Biochemist: The target is a DUF2087 domain-containing protein from Alphaproteobacteria, possibly just one domain of it: MREKLKQWVLQAVDHRGGKASIVDVARHIWAEHEAELKSAGDLFYTWQYDMRWAAQKLRDDGILAIDRNRHWVRAR

The starting minibinder is: MSKKELEAVIEKALELLEAFDNGEDVDEKEIDETIDEVIAAKKNFKEWYDFLVPLLFQLKILRREVRSQ

Here is the predicted structure of the unmutated complex.
Amino acid sequence: MREKLKQWVLQAVDHRGGKASIVDVARHIWAEHEAELKSAGDLFYTWQYDMRWAAQKLRDDGILAIDRNRHWVRAR
Amino acid sequence: MSKKELEAVIEKALELLEAFDNGEDVDEKEIDETIDEVIAAKKNFKEWYDFLVPLLFQLKILRREVRSQ
Repeated sequence: MREKLKQWVLQAVDHRGGKASIVDVARHIWAEHEAELKSAGDLFYTWQYDMRWAAQKLRDDGILAIDRNRHWVRAR
Repeated sequence: MSKKELEAVIEKALELLEAFDNGEDVDEKEIDETIDEVIAAKKNFKEWYDFLVPLLFQLKILRREVRSQ
């Protein structure tokens, strides 16, 4: 499940042209995956934490970066 | 409450959660204030209810963690 959140974060960032605020990413994921999140049991309550975990892993791998305004930015 | 104010509340909430995840000190008073704002947002923006429920849940966990320190 958490690996799926990595893909959803990247999709959200890419939809916004390669740079998005945390709010924009959360909104995009909710808009695209609301039904799945609502039916996912514990994930309904944790998905925003899991989103932040996924973004951190993408940053660790050099795929995302964070800018001075706390926006997530494609690094590659 | 305007849409702009709603977005600011959501941003503040997520920033508090991220700050705590990064090991930063987070003020219990600011957590309480943000919880109150999210509760108000849930009442004023019905279409955001299901988005705000897990956000509120995470803030209450954060408050519990901070209080136990």

Structural biologist: Every structure and effect we discuss comes from a computer prediction of the complex, not from measurement.

Biochemist: What's the verdict on A19D in the binder?

Structural biologist: Neutral, with predicted binding about the same. A19, in the binder's first helix, has no stable contact with the target, while aspartate forms a salt bridge with the target's R70. An exposed ion pair may barely repay the cost of shedding water. The starting sequence remains the working design.

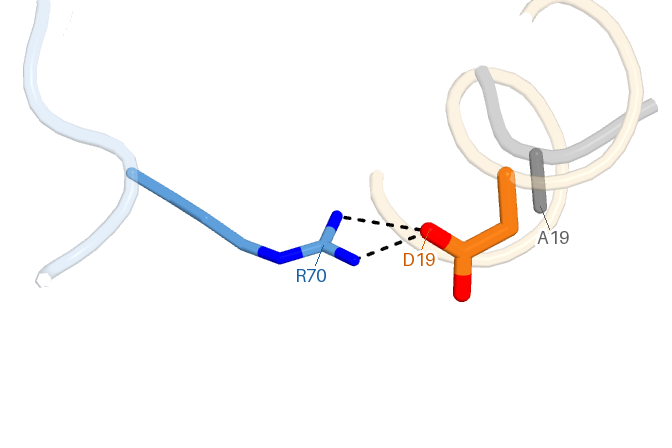
A19D beside the target's R70, with the old side chain gray, the new one orange and target residues blue. Here and below, any dashes link polar atoms that lie close in one sampled model; some don't hold up in repeat predictions, and the text doesn't count them.

Biochemist: Any binding penalty from Q58E?

Structural biologist: None; it's a large predicted bonus. In the binder's third helix, Q58 hydrogen-bonds to the backbone of the target's Y45. Glutamate instead lies against the target's Y49 and forms a salt bridge with its R52, so a similarly sized side chain probably gains by meeting a positive charge. Elsewhere, binder F57 loses contact with Y45, and binder D50 is no longer near the like charge of the target's E34. This mutant becomes the working design.

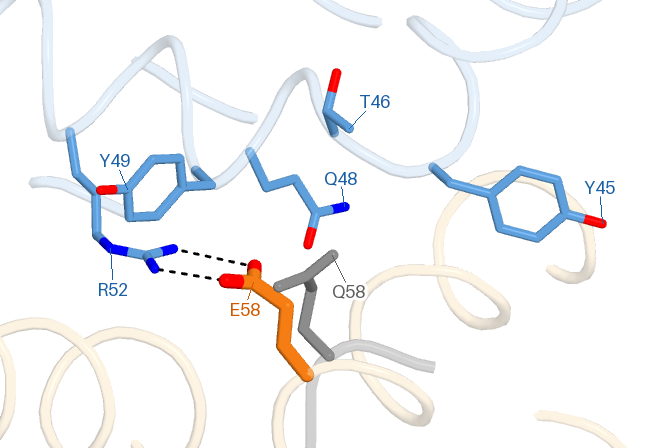
Q58E with target residues Y45, Q48, Y49 and R52.

Biochemist: Should F51W be avoided?

Structural biologist: Yes, predicted binding drops sharply. F51, in the third helix, nestles against the target's A26, W30 and W47, and has a backbone hydrogen bond with its Q48. With tryptophan, the binder can't be placed reliably. My inference is that this hydrophobic site fits a phenyl ring too closely to accept a larger one. We keep F51.

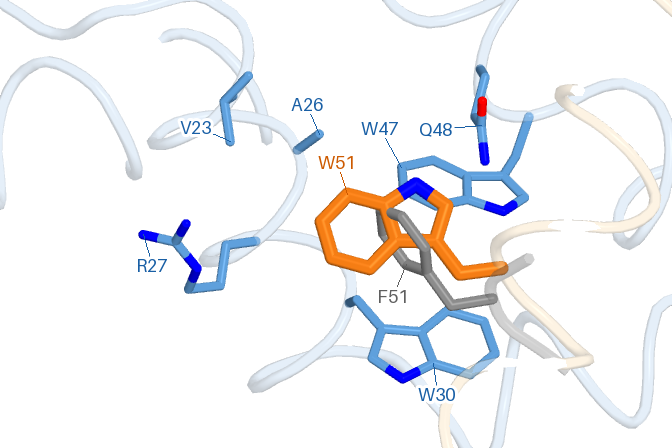
F51W with target residues A26, W30, W47 and Q48.

Biochemist: Describe the binding consequence of D50H or two.

Structural biologist: Decline, and a steep one in the prediction. The binder's D50 rests against the target's W30, K38 and F44, forming a salt bridge with K38. The histidine mutant has no dependable bound arrangement. It gives up the negative charge and adds a ring, and either could matter. D50 stays.

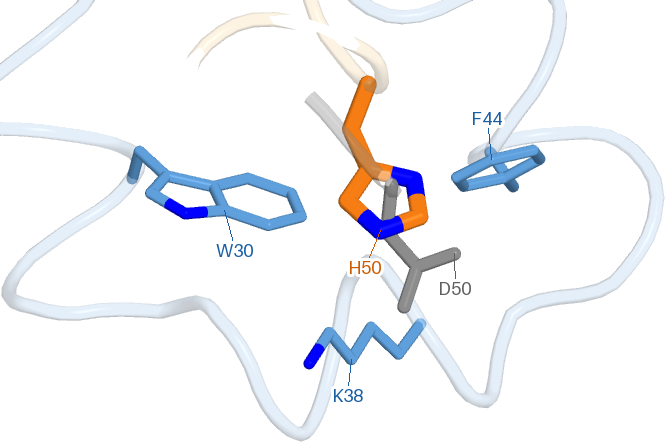
D50H with target residues W30, K38 and F44.

Biochemist: Does P54W do anything to binding at all?

Structural biologist: Yes, it's predicted to weaken it greatly. P54, in the third helix, sits against the target's F44 and Y45, and proline's compact ring is a good partner for aromatic faces. Tryptophan leaves the complex uncertain, perhaps because it is too bulky or alters the local helix shape. We keep the proline.

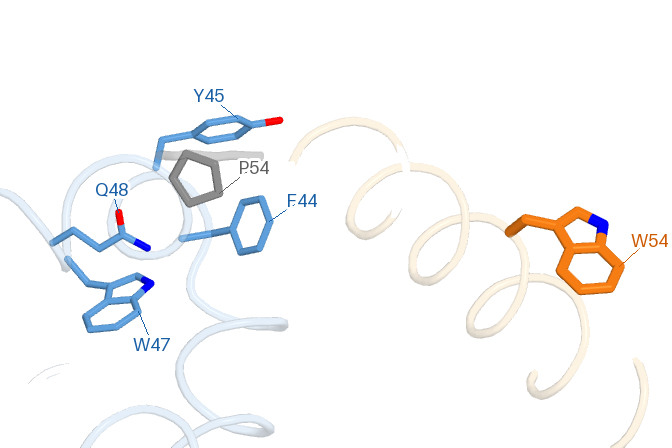
P54W laid onto the earlier design's pose, with target residues F44, Y45, W47 and Q48.

Biochemist: What outcome would you anticipate from N22H?

Structural biologist: A predicted improvement. N22, in the first helix, only grazes the target's Q56 and R59. Histidine makes a hydrogen bond with Q56, plausibly because its ring carries a polar nitrogen a little farther out. N22H joins Q58E in the working design.

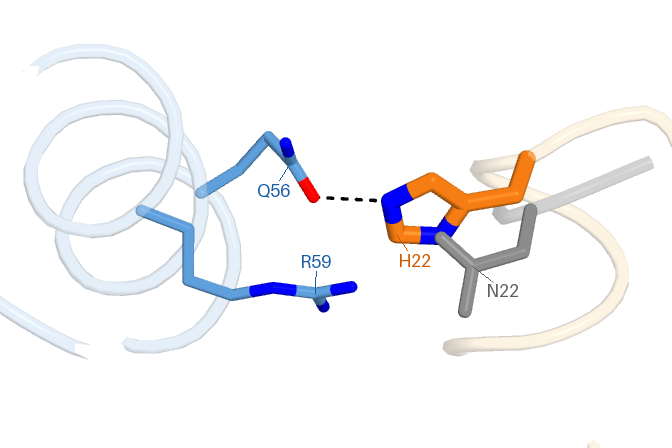
N22H with target residues Q56 and R59.

Biochemist: What's the verdict on E58L?

Structural biologist: Unfavourable, with much weaker binding expected. The binder's E58 contacts the target's Y49 and pairs with its R52; with leucine, no convincing complex emerges. Leucine could in principle lie against a tyrosine, but it cannot complement arginine. Since glutamine also does much worse than glutamate here, the charge looks important. E58 stays.

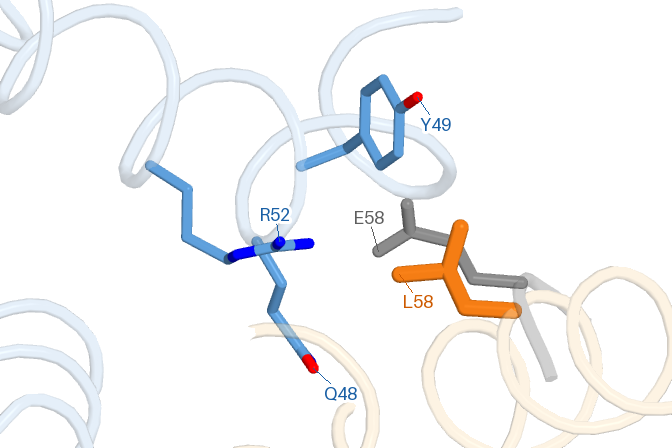
E58L with target residues Q48, Y49 and R52.

Biochemist: Any binding penalty from P54L together with F57Y?

Structural biologist: Yes, a heavy predicted penalty. Before the change, binder P54 lies against the target's F44 and Y45, while F57, a turn farther along, has no lasting target contact. Afterward, the binder's placement is unreliable. Losing the proline is a reasonable suspect given P54W, but this pair doesn't separate the two effects. Neither mutation is kept.

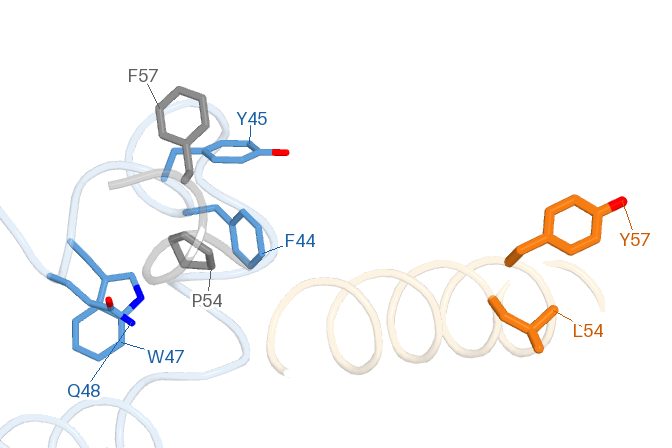
P54L and F57Y laid onto the earlier design's pose, with target residues F44, Y45, W47 and Q48.

Biochemist: Should D21S be avoided?

Structural biologist: Yes, modelled binding falls a long way. D21, in the first helix, forms a salt bridge with the target's R52, whereas the short, neutral serine makes no persistent target contact. R52 also pairs with binder E58, so it seems to be an anchor held from both helices, with each acid needed. We keep D21.

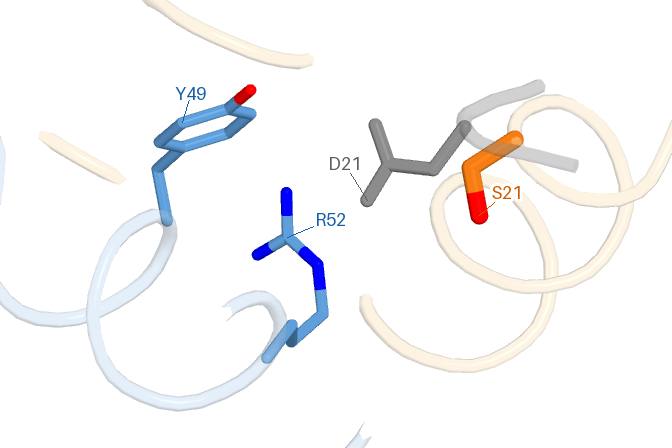
D21S with target residues Y49 and R52.

Biochemist: Sum up the binding consequence of D50N.

Structural biologist: A large predicted decline. Asparagine still rests against the target's W30, K38 and F44, but the salt bridge with K38 disappears, and binder E58 loses its contact with the target's Y49. Because asparagine nearly matches aspartate in shape, this points to the negative charge, which would also fit the D50H result. D50 remains.

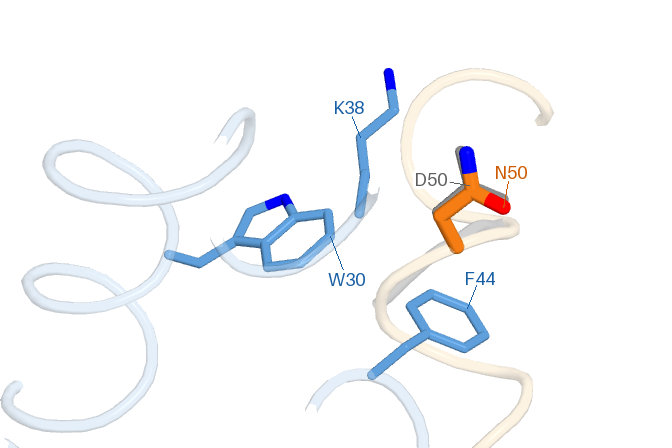
D50N with target residues W30, K38 and F44.

Biochemist: Does L17V do anything to binding at all?

Structural biologist: Yes, it weakens it in the prediction. L17, in the first helix, leans on the target's R52, and valine does too. Meanwhile, binder E18 swaps its salt bridge from the target's R59 to R52. The contacts give no clear cause, though valine is shorter and less comfortable in a helix. We keep leucine.

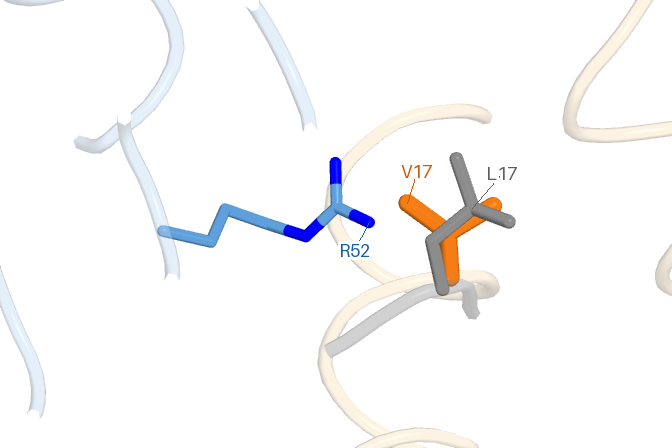
L17V with the target's R52.

Biochemist: What would you anticipate from R64E?

Structural biologist: A decline in predicted binding. Neither arginine nor glutamate at this position, late in the binder's third helix, makes a stable contact with the target, so the contacts don't explain it. Reversing the charge might disturb the binder itself, but that is speculation. R64 stays.

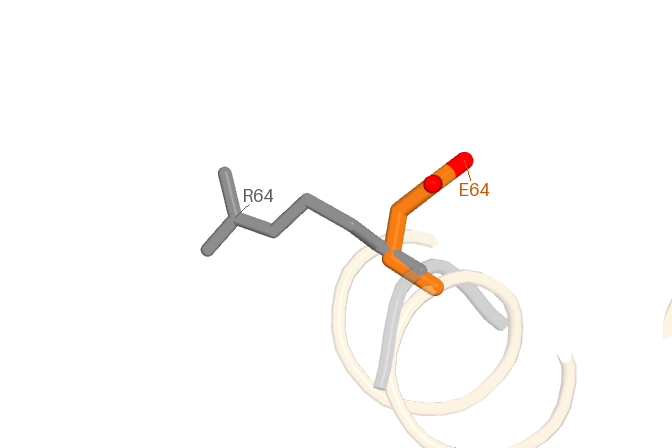
R64E, with no target residue close enough to be drawn.

Biochemist: What's the verdict on L17N?

Structural biologist: Unfavourable, with weaker predicted binding. Asparagine retains leucine's contact with the target's R52, and binder L55 even gains one with the target's Q48, so again the cause isn't obvious. Both valine and asparagine offer less hydrophobic reach and favour helices less than leucine, which could account for both results. The working design is unchanged.

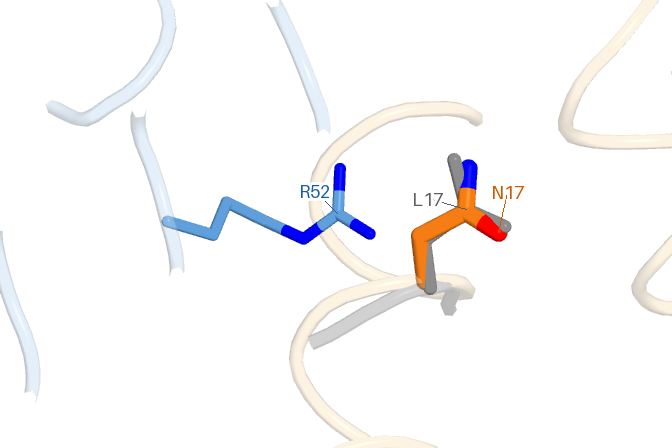
L17N with the target's R52.

Biochemist: Any binding penalty from E7I?

Structural biologist: None; the prediction gives a bonus. E7, early in the first helix, forms a salt bridge with the target's R27. Isoleucine gives that up but sits against both R27 and the target's V23, and binder L55 gains a backbone hydrogen bond with the target's Q48. Covering a hydrophobic patch is probably worth more here than the ion pair. E7I enters the working design.

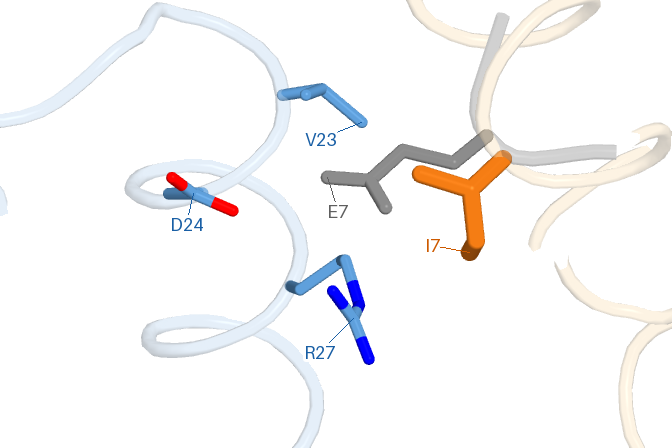
E7I with target residues V23, D24 and R27.

Biochemist: Should F51Y be avoided?

Structural biologist: Yes, expected binding plunges. The binder's F51 fits among the target's A26, W30 and W47, with a backbone hydrogen bond to its Q48, yet adding just a hydroxyl leaves no trustworthy complex. Together with F51W, that suggests a snug site with no room for extra bulk or a polar group. F51 stays.

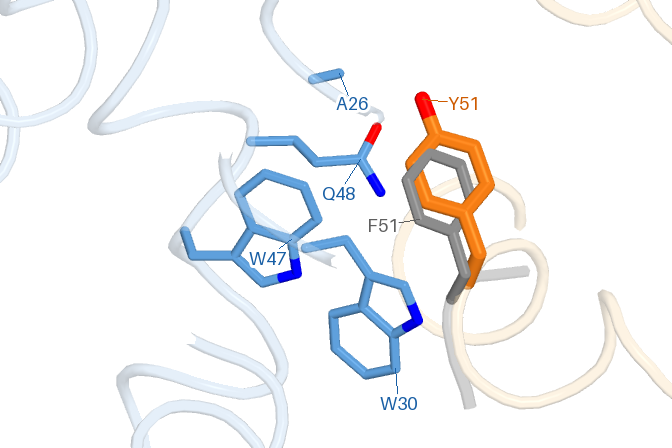
F51Y with target residues A26, W30, W47 and Q48.

Biochemist: Briefly, what is the binding consequence of E18D with A19D?

Structural biologist: Improvement, as predicted for the pair. In the first helix, E18 touches the target's R52 and forms a salt bridge with its R59, while A19 only brushes its R70. Afterward, both aspartates form salt bridges with R70. Binder E15 gains side-on contact and a backbone hydrogen bond with that arginine, while binder E24 loses its salt bridge to it. Clustered acids may hold R70 better. A19D alone is neutral in the starting sequence, but E18D is never tested alone, so neither gets sole credit. Both are kept.

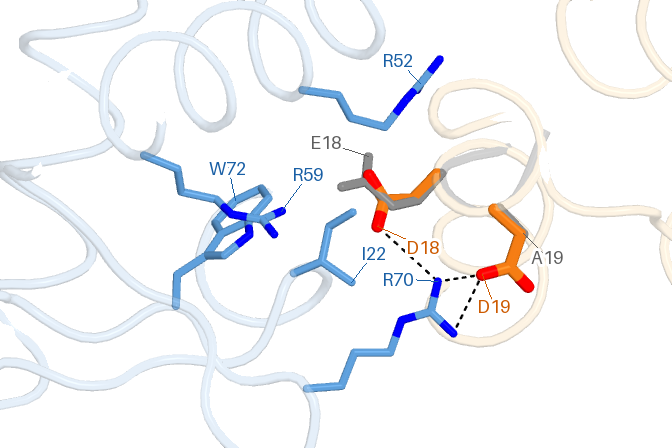
E18D and A19D with target residues R52, R59 and R70.

Biochemist: Which design comes out best overall?

Structural biologist: The one carrying E7I, E18D, A19D, N22H and Q58E. It has a confidently modelled interface and far better predicted binding than the start: MSKKELIAVIEKALELLDDFDHGEDVDEKEIDETIDEVIAAKKNFKEWYDFLVPLLFELKILRREVRSQ

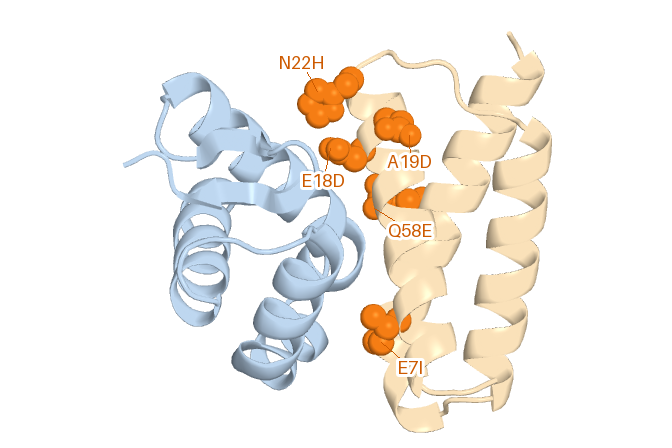
The whole final complex, with the target pale blue, the binder pale orange and side chains that differ from the start as orange spheres.

Biochemist: So what does this target want from a binder?

Structural biologist: The predictions favour acids facing its positive residues: binder D21 and E58 at the target's R52, D50 at its K38, and the D18 and D19 pair at its R70. They also favour closely fitting nonpolar side chains, with binder F51 among the target's A26, W30 and W47, and P54 against its F44 and Y45. Along the first helix, they favour isoleucine at 7, joining I10 and L14 over the target's V23, leucine at 17 against R52, and histidine at 22 to hydrogen-bond with Q56.

They argue against removing the charge at binder positions 21, 50 or 58, enlarging F51 or P54, shortening L17, or reversing the charge at 64. And a salt bridge alone promises little: adding one with A19D leaves predicted binding unchanged, while trading one for hydrophobic contact with E7I improves it.